# A nanobody against a bacterial PIN domain protein: review of a variant series

The starting design is a 119-residue nanobody (VHH) that sits across a patch of helices, loops and a little strand on its target, a bacterial PIN domain-containing protein. All structures and binding outcomes here come from computation, and none has been measured.

Target sequence: MSLNHYFLDASYIIALEIRDDQNHQKTTKHWQDLDKKDLKLTTTSYVFDEVVTFLNSRNLHSKAVEVGKRLINSSVVQFIHVDEKVFFDSWDLFQKYNDKSYSLTDCISFTIMRQLNINNALTFDQHFAQAGFQKIP

Starting design: EVQLVESGGGVVQPGGSLRLSCAASGFDMESGAMSWVRQAPGKGPEWVSRITSSGSNTYYADSVKGRFTISRDNSKNTLYLQMNSLRPEDTALYYCARWVGLGDPDFSSSQGTLVTVSS

Modelled complex:
């Protein structure tokens, strides 16, 4: 299903789920218009942690639970639980990017995208474009 | 609380038409996309159609394209499905479903309306 396969980044999830996010309206329109036929969204346990922890730290615990449940139960979202190999490959990548501001979560995302041959990322983070992926929307 | 109440189902002959309605309460329907989902006897749920919150874009399963038309009236908090050229395989319980975030369409607050197409 290479035509309808995206990597799902934290910034897109936050923008869609949080009405006050500066990208909320753009993301809502993009999500509603996105073709759902054979859609697959790949994300990682580190992205999940980032979203849920961000919401909880902003005193939005019940929202964090709601968003977490929707992600876990979604039929189109596939979680990659980061294993030892991906973790250490990503740590090596993080160390090599001494002139970038990539987070470790970014490096894990890039490693997974390359491993699974996913070129398109649902994100507002320019780091994905800098790393050679297609940033969408 | 959130309720979705479908109506307009019934028994029709093949080639006939029906118009389904879904009255929403407990939320503003214009806040999100809406869908129709159907479940034939002994089968799992099948997505039928989707409409964006403004109504600007509509999407259909291949099995119903050209025969079914989804629409909405946000001022009445109501979703519609016009079903033309009905076939026996369209026989199902039809549910109105709500989209929230990245979740699947939710019809848990919906009882459905039965459409039976038989000669």
């Amino acid at each position: 299903m290479s035509l309808n396969h995206y990597f799902l980044d934290a910034s897109y999830i936050i923008a869609l789920e949080i009405r006050d996010d500066q990208n909320h309206q753009k993301t809502t329109k993009h999500w509603q218009d996105l073709d759902k036929k054979d859609l697959k969204l790949t994300t990682t346990s580190y992205v999940f942690d980032e979203v849920v922890t961000f919401l909880n730290s902003r005193n939005l615990h019940s929202k964090a639970v709601e968003v977490g449940k929707r992600l876990i139960n979604s039929s189109v979202v596939q979680f990659i639980h980061v294993d030892e190999k991906v973790f250490f490959d990503s740590w090596d990548l993080f160390q090599k990017y001494n002139d970038k501001s990539y987070s470790l979560t970014d490096c894990i995302s890039f490693t997974i995208m390359r491993q699974l041959n996913i070129n398109n990322a649902l994100t507002f983070d320019q780091h994905f474009a800098q790393a050679g992926f297609q940033k969408i929307p | 609380e959130v309720q979705l109440v479908e109506s307009g189902g019934g028994v029709v002959q093949p080639g006939g038409s029906l118009r389904l309605s879904c009255a929403a309460s407990g939320f503003d329907m214009e806040s999100g996309a809406m869908s129709w989902v159907r479940q034939a006897p002994g089968k799992g749920p099948e997505w039928v159609s989707r409409i964006t919150s403004s109504g600007s874009n509509t999407y259909y399963a291949d099995s119903v394209k050209g025969r079914f038309t989804i629409s909405r009236d946000n001022s009445k908090n109501t979703l519609y499905l016009q079903m033309n050229s009905l076939r026996p395989e369209d026989t199902a319980l039809y549910y109105c479903a709500r989209w929230v975030g990245l979740g699947d369409p939710d019809f848990s607050s919906s009882q459905g309306t039965l459409v039976t197409v038989s000669s």

Residues are numbered sequentially along each chain, without an antibody numbering scheme.

The binder's third variable loop, CDR3, sets Leu102 against a hydrophobic cluster of target Leu8, Ile13, Leu16 and Trp31. Nearby, binder Val100 rests on target Arg70, and binder Asp104 hydrogen bonds to target Ser75. Binder Ala33, Thr52 and Ser53 gather around target Gln32, while binder Arg50, Asn57, Tyr59, Asp62 and Trp99 follow the target from Asp33 to Lys37. Each step mutates the running best, initially this design, and is judged against it.

## 1. Glutamate in place of Ser31

In this model, glutamate in place of Ser31 appears to leave the binder better at binding the target. The serine has no steady partner, whereas the longer, negatively charged glutamate forms a salt bridge with target Arg19, which plausibly explains the gain. The backbone hydrogen bond of binder Leu102 also moves from target Ser74 to Glu17. Glu31 is carried forward.

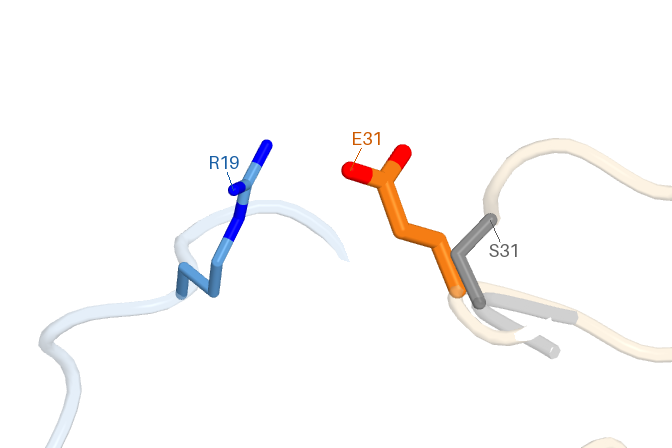
Glutamate in place of Ser31 near target Arg19, with the old side chain gray, the new one orange and the target blue. Here and below, any dashes link polar atoms that lie close in one sampled model; a bond that most other predictions lack is treated as absent in the text.

## 2. Threonine in place of Asn57, glycine in place of Val100

Threonine in place of Asn57 with glycine in place of Val100 is likely very detrimental to binding. In the running best, Asn57 hydrogen bonds to target Asp33 and Val100 lies against target Arg70; the variant cannot be placed reliably. Glycine may loosen CDR3 and threonine may fall short of Asp33, but their effects cannot be separated. Neither is kept.

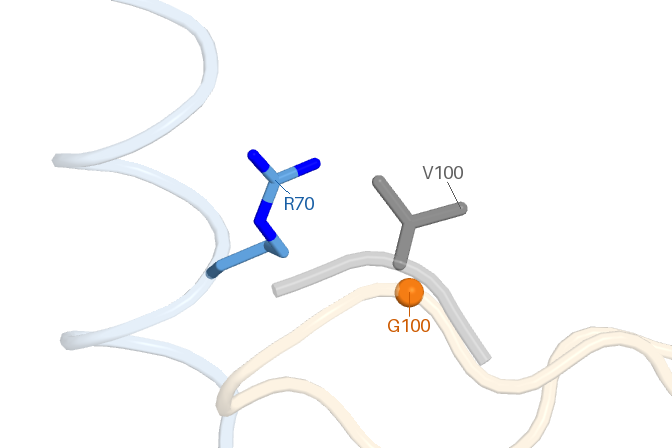
Glycine in place of Val100, with target Arg70.

## 3. Aspartate in place of Gly103

The predicted outcome of aspartate in place of Gly103 is a large loss of binding. Gly103 only grazes target Arg70, yet the variant has no dependable pose. Although a nearby arginine might seem to invite an acid, the loop may need glycine's small size or backbone freedom. Gly103 stays.

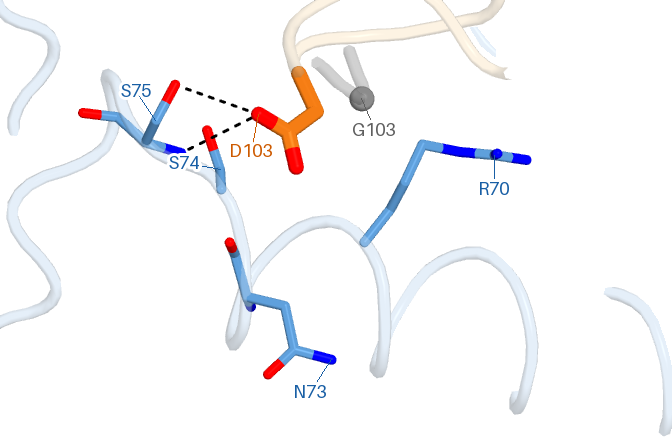
Aspartate in place of Gly103, with target Arg70, Asn73, Ser74 and Ser75.

## 4. Lysine in place of Asn57, tryptophan in place of Phe107

Putting lysine in place of Asn57 and tryptophan in place of Phe107 should make modelled binding tighter. Where asparagine offers target Asp33 a hydrogen bond, lysine lies against it and forms a salt bridge. Neither aromatic residue at binder position 107 makes steady contact with the target. The new charge pair is the more visible explanation, though this step isolates neither mutation. Both join the running best.

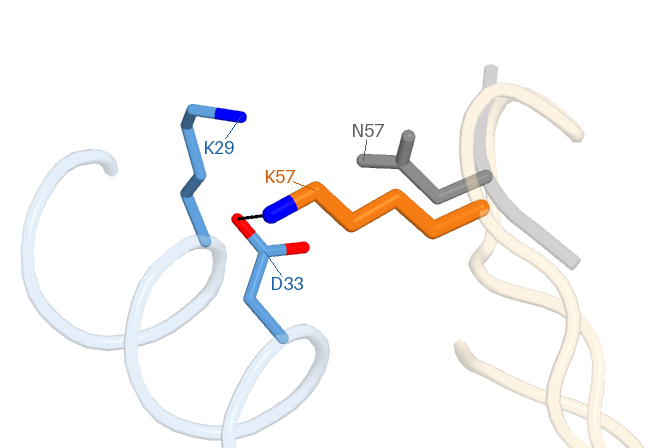
Lysine in place of Asn57, with target Lys29 and Asp33.

## 5. Alanine in place of Gly32, glutamine in place of Leu102

With alanine in place of Gly32 and glutamine in place of Leu102, computed affinity turns out far lower. Binder Gly32 hardly meets target Gln32, while Leu102 sits in the target's hydrophobic cluster. No reliable complex emerges for the variant. A polar amide probably suits that cluster poorly, although the alanine may contribute too. Both are dropped.

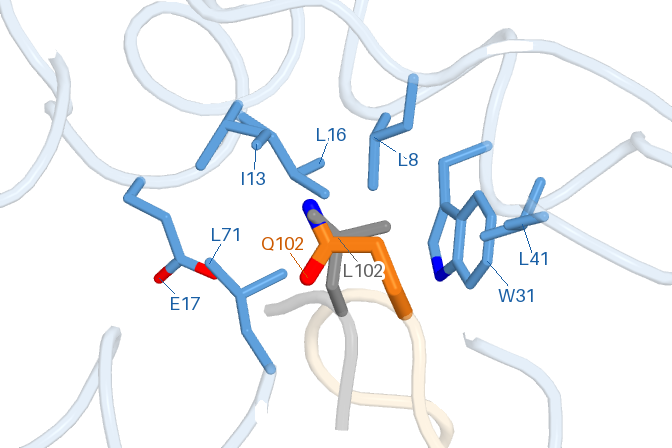
Glutamine in place of Leu102, with target residues including Leu8, Ile13, Leu16 and Trp31.

## 6. Threonine in place of Ala33

In this model, threonine in place of Ala33 appears to leave the binder much worse at binding. Alanine's methyl group fits against target Gln32, whereas threonine, despite being larger, only brushes it. This suggests a space too tight for a branched side chain to settle into. Ala33 stays.

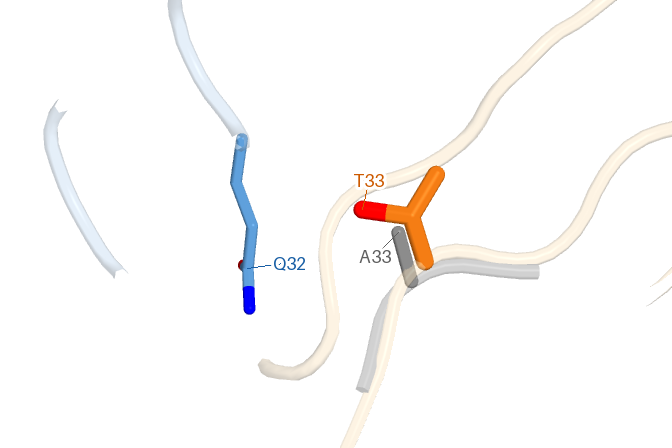
Threonine in place of Ala33, with target Gln32.

## 7. Tyrosine in place of Thr52

Relative to the running best, tyrosine in place of Thr52 is predicted to be highly detrimental. Threonine rests against target Gln32, and with tyrosine the binder's placement becomes uncertain. The ring is probably too bulky for this closely fitted part of the interface. Thr52 is retained.

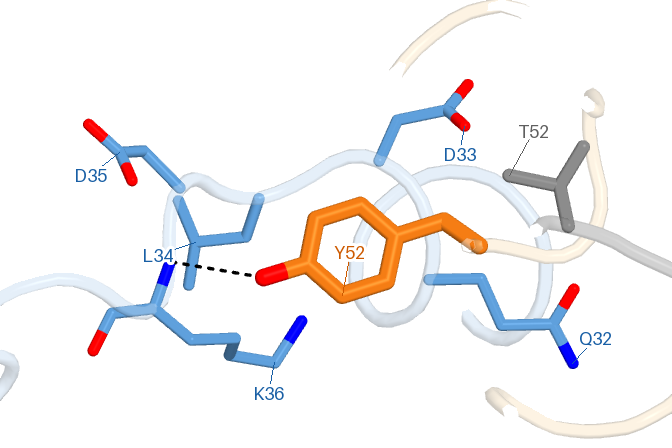
Tyrosine in place of Thr52, with the target stretch from Gln32 to Lys36.

## 8. Histidine in place of Ala33

For engagement of the target, the computed outcome of histidine in place of Ala33 is a large loss. Alanine's close contact with target Gln32 gives way to a complex too uncertain to interpret. Together with step 6, this points to little room beyond a methyl group. The running best is unchanged.

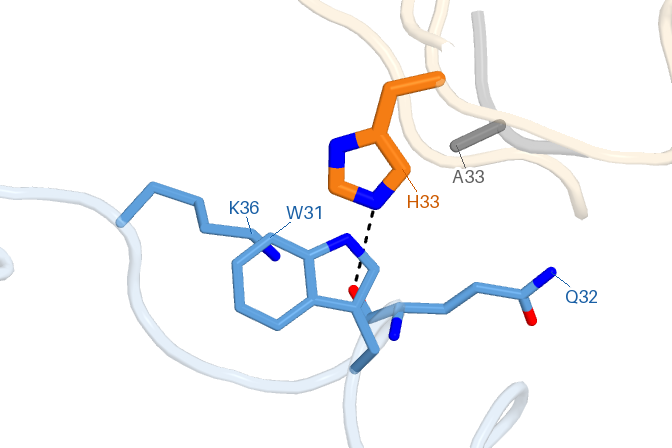
Histidine in place of Ala33, with target Trp31, Gln32 and Lys36.

## 9. Leucine in place of Ser53

Leucine in place of Ser53 is expected to make binding much weaker. Serine hydrogen bonds to target Gln32 through both backbone and side chain; the variant finds no convincing pose. Leucine removes the hydroxyl and adds nonpolar bulk, either of which could upset this polar fit. Ser53 stays.

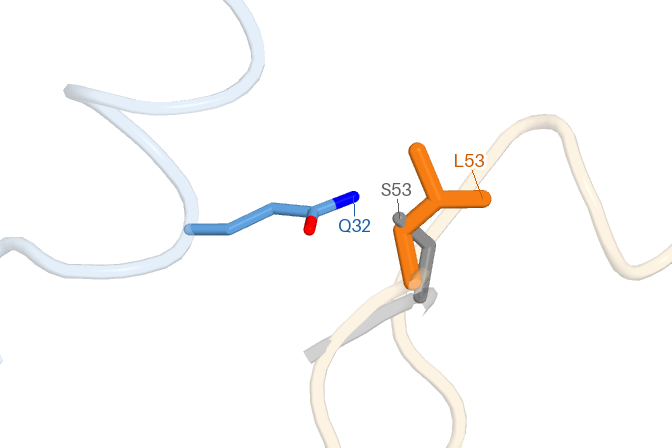
Leucine in place of Ser53, with target Gln32.

## 10. Aspartate in place of Val100

Predicted affinity with aspartate in place of Val100 turns out far lower. In the running best, valine now makes only glancing contact with target Arg70, and aspartate yields no trustworthy pose. So slight a contact does not explain the loss; valine may instead help shape CDR3. The mutation is discarded.

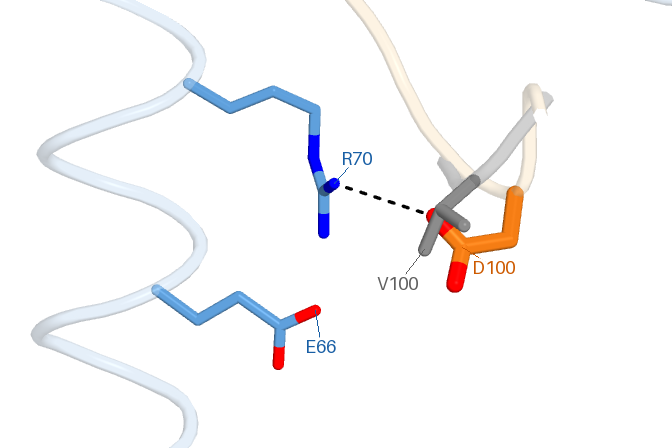
Aspartate in place of Val100, with target Glu66 and Arg70.

## 11. Proline in place of Val100

In this model, proline in place of Val100 appears to leave the binder far worse at binding. Again there is only a light touch on target Arg70 to lose, and again the variant cannot be positioned with confidence. Proline restricts the backbone and removes its amide hydrogen, which could distort the loop leading to binder Leu102. Valine remains.

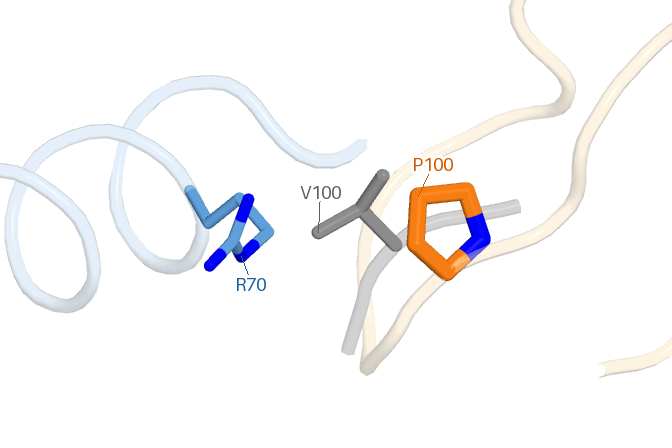
Proline in place of Val100, with target Arg70.

## 12. Isoleucine in place of Asp104

Isoleucine in place of Asp104 is likely very harmful to modelled binding. Aspartate lies against target Ser74 and Ser75, hydrogen bonding to the backbone and side chain of the latter. Isoleucine's hydrocarbon side chain cannot make those bonds, which may be why the variant lacks a settled pose. Asp104 is kept.

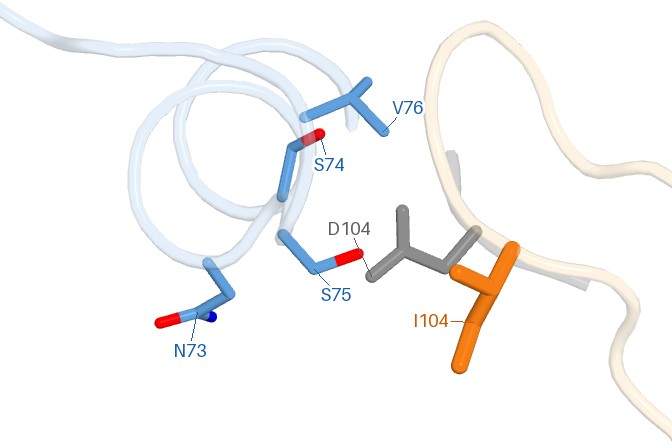
Isoleucine in place of Asp104, with target Asn73, Ser74, Ser75 and Val76.

## 13. Histidine in place of Arg50, glutamine in place of Thr52

The predicted result of histidine in place of Arg50 with glutamine in place of Thr52 is a large loss. Arg50 hydrogen bonds to the target backbone at Gln32 and Leu34, despite the like charge of target Lys36 nearby, and Thr52 contacts target Gln32. The variant's placement is unresolved. Histidine may lack the reach and glutamine may crowd the site, but neither is tested alone. Both are set aside.

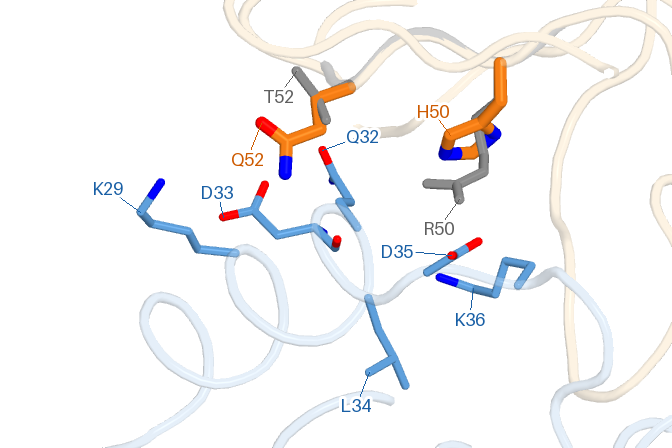
Histidine in place of Arg50 and glutamine in place of Thr52, laid onto the earlier design's pose, with target Lys29 and Gln32 to Lys36.

## 14. Valine in place of Leu102

Valine in place of Leu102 should make predicted binding much weaker. Leucine contacts target Leu8, Ile13, Leu16 and Trp31, and its backbone bonds to target Glu17; valine gives no reliable complex. Valine is also hydrophobic but is shorter and branches nearer the backbone, so the cluster seems to demand reach and shape as well as nonpolar character. Leu102 stays.

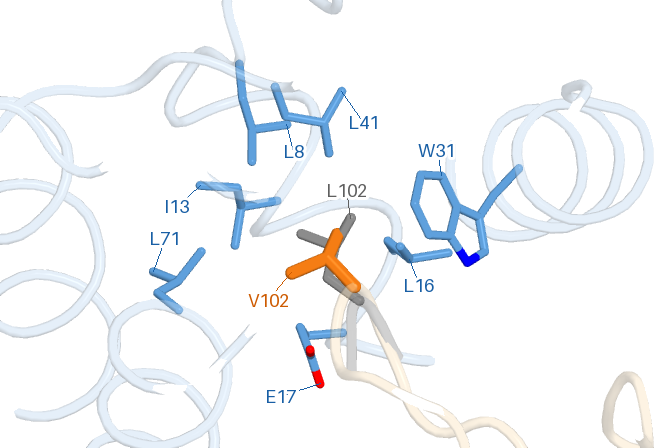
Valine in place of Leu102, with target residues including Leu8, Ile13, Leu16, Glu17 and Trp31.

## 15. Tyrosine in place of Val100

Computed affinity with tyrosine in place of Val100 turns out lower. Tyrosine leans on target Arg70, which valine only skims, and binder Arg50 gains contact with target Lys36. Added contact evidently need not help. Bringing those positive charges together may carry a cost, or valine may support the loop better, as steps 10 and 11 also suggest. Val100 is retained.

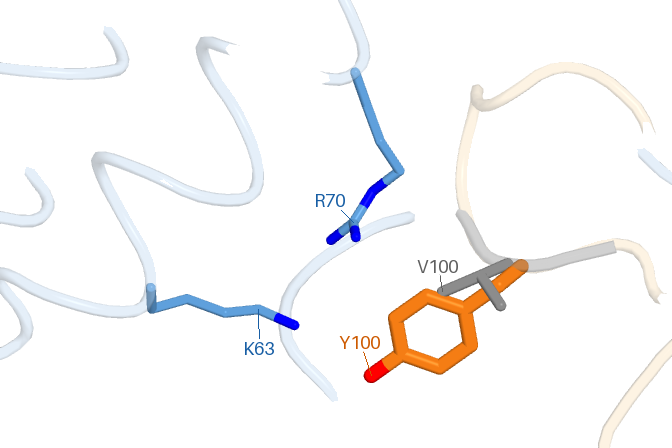
Tyrosine in place of Val100, with target Lys63 and Arg70.

## 16. Arginine in place of Ser53, leucine in place of Tyr59

In this model, arginine in place of Ser53 with leucine in place of Tyr59 appears to leave binding far worse. Ser53 hydrogen bonds to target Gln32, while Tyr59 rests on target Asp33 and bonds to its backbone. The variant has no well-defined pose. Both mutations remove a hydroxyl and arginine adds bulk, so either could be responsible. Neither is carried forward.

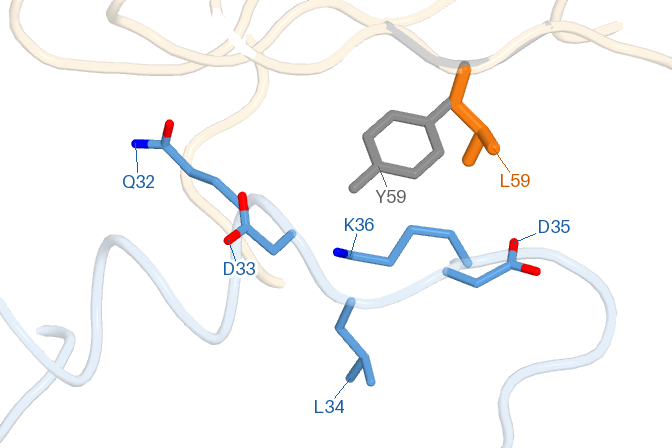
Leucine in place of Tyr59, laid onto the earlier design's pose, with target Gln32 to Lys36.

## 17. Asparagine in place of Thr52

Relative to the running best, asparagine in place of Thr52 is likely about neutral for predicted binding. It sits against target Gln32 just as threonine does. The position seems to accept compact polar side chains, consistent with the losses for tyrosine and for the pair that includes the longer glutamine. The running best keeps Thr52.

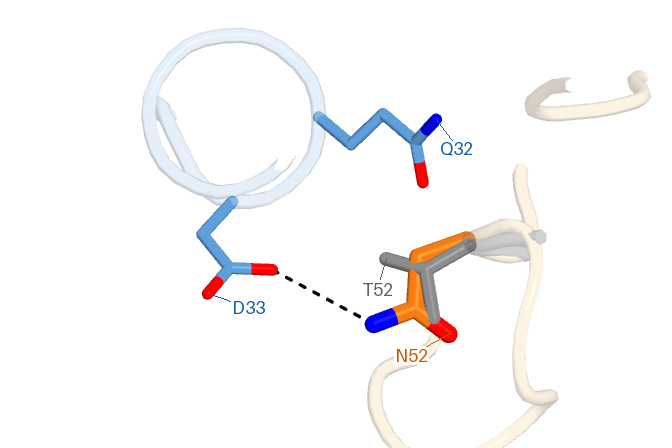
Asparagine in place of Thr52, with target Gln32 and Asp33.

## 18. Tyrosine in place of Gly32

The computed outcome of tyrosine in place of Gly32 is an improvement in binding. Glycine and tyrosine alike make only marginal contact with target Gln32, so the contacts do not explain the gain. Tyrosine might steady the binder's own loop. Glycine is evidently dispensable here, which hints that the loss in step 5 owes more to position 102. Tyr32 is carried forward.

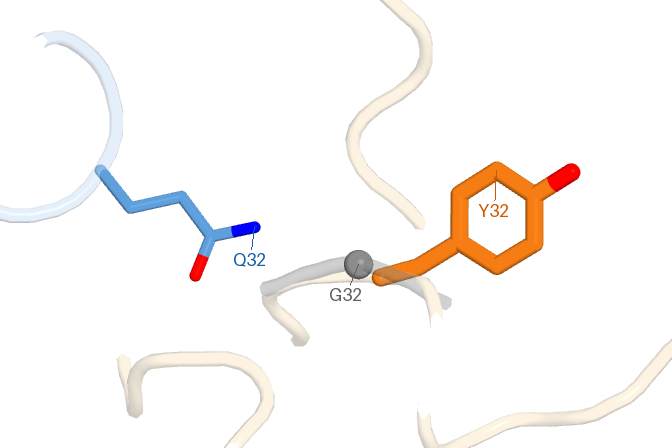
Tyrosine in place of binder Gly32, with target Gln32.

## The resulting design

The best design overall carries Glu31, Tyr32, Lys57 and Trp107, and is predicted to bind far better than the start, with a confidently modelled interface.

Final design: EVQLVESGGGVVQPGGSLRLSCAASGFDMEEYAMSWVRQAPGKGPEWVSRITSSGSKTYYADSVKGRFTISRDNSKNTLYLQMNSLRPEDTALYYCARWVGLGDPDWSSSQGTLVTVSS

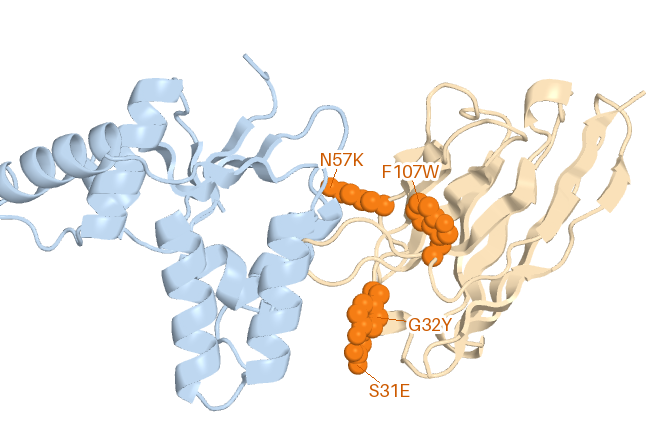
The whole final complex, with the target pale blue, the binder pale orange and the side chains that differ from the start as orange spheres.

## What this target wants from a binder

In CDR3, the predictions favor leucine at 102 to reach the target's hydrophobic cluster, glycine at 103, and aspartate at 104 to hydrogen bond with target Ser75. Valine is preferred at 100 despite its slight contact. Around target Gln32, they favor compact binder residues: alanine at 33, threonine or asparagine at 52, and serine at 53.

They also favor complementary charges, with binder Glu31 facing target Arg19 and binder Lys57 facing target Asp33, although the lysine is tested only alongside Trp107. Tyrosine is preferred to glycine at binder position 32, for reasons that remain unclear.

Binder Arg50 and Tyr59 bond to the target backbone and seem worth keeping, though each is changed only in a pair. Three other contacts persist untested: binder Asp62 with target Lys37, binder Trp99 with target Lys36, and the backbone of binder Gly101 with target Trp31.

The predictions disfavor bulk at binder positions 33, 52 and 53, a shorter or probably a polar side chain at 102, a hydrophobic replacement at 104, and proline or tyrosine at 100. They also disfavor aspartate at 100 or 103, even with target Arg70 close by.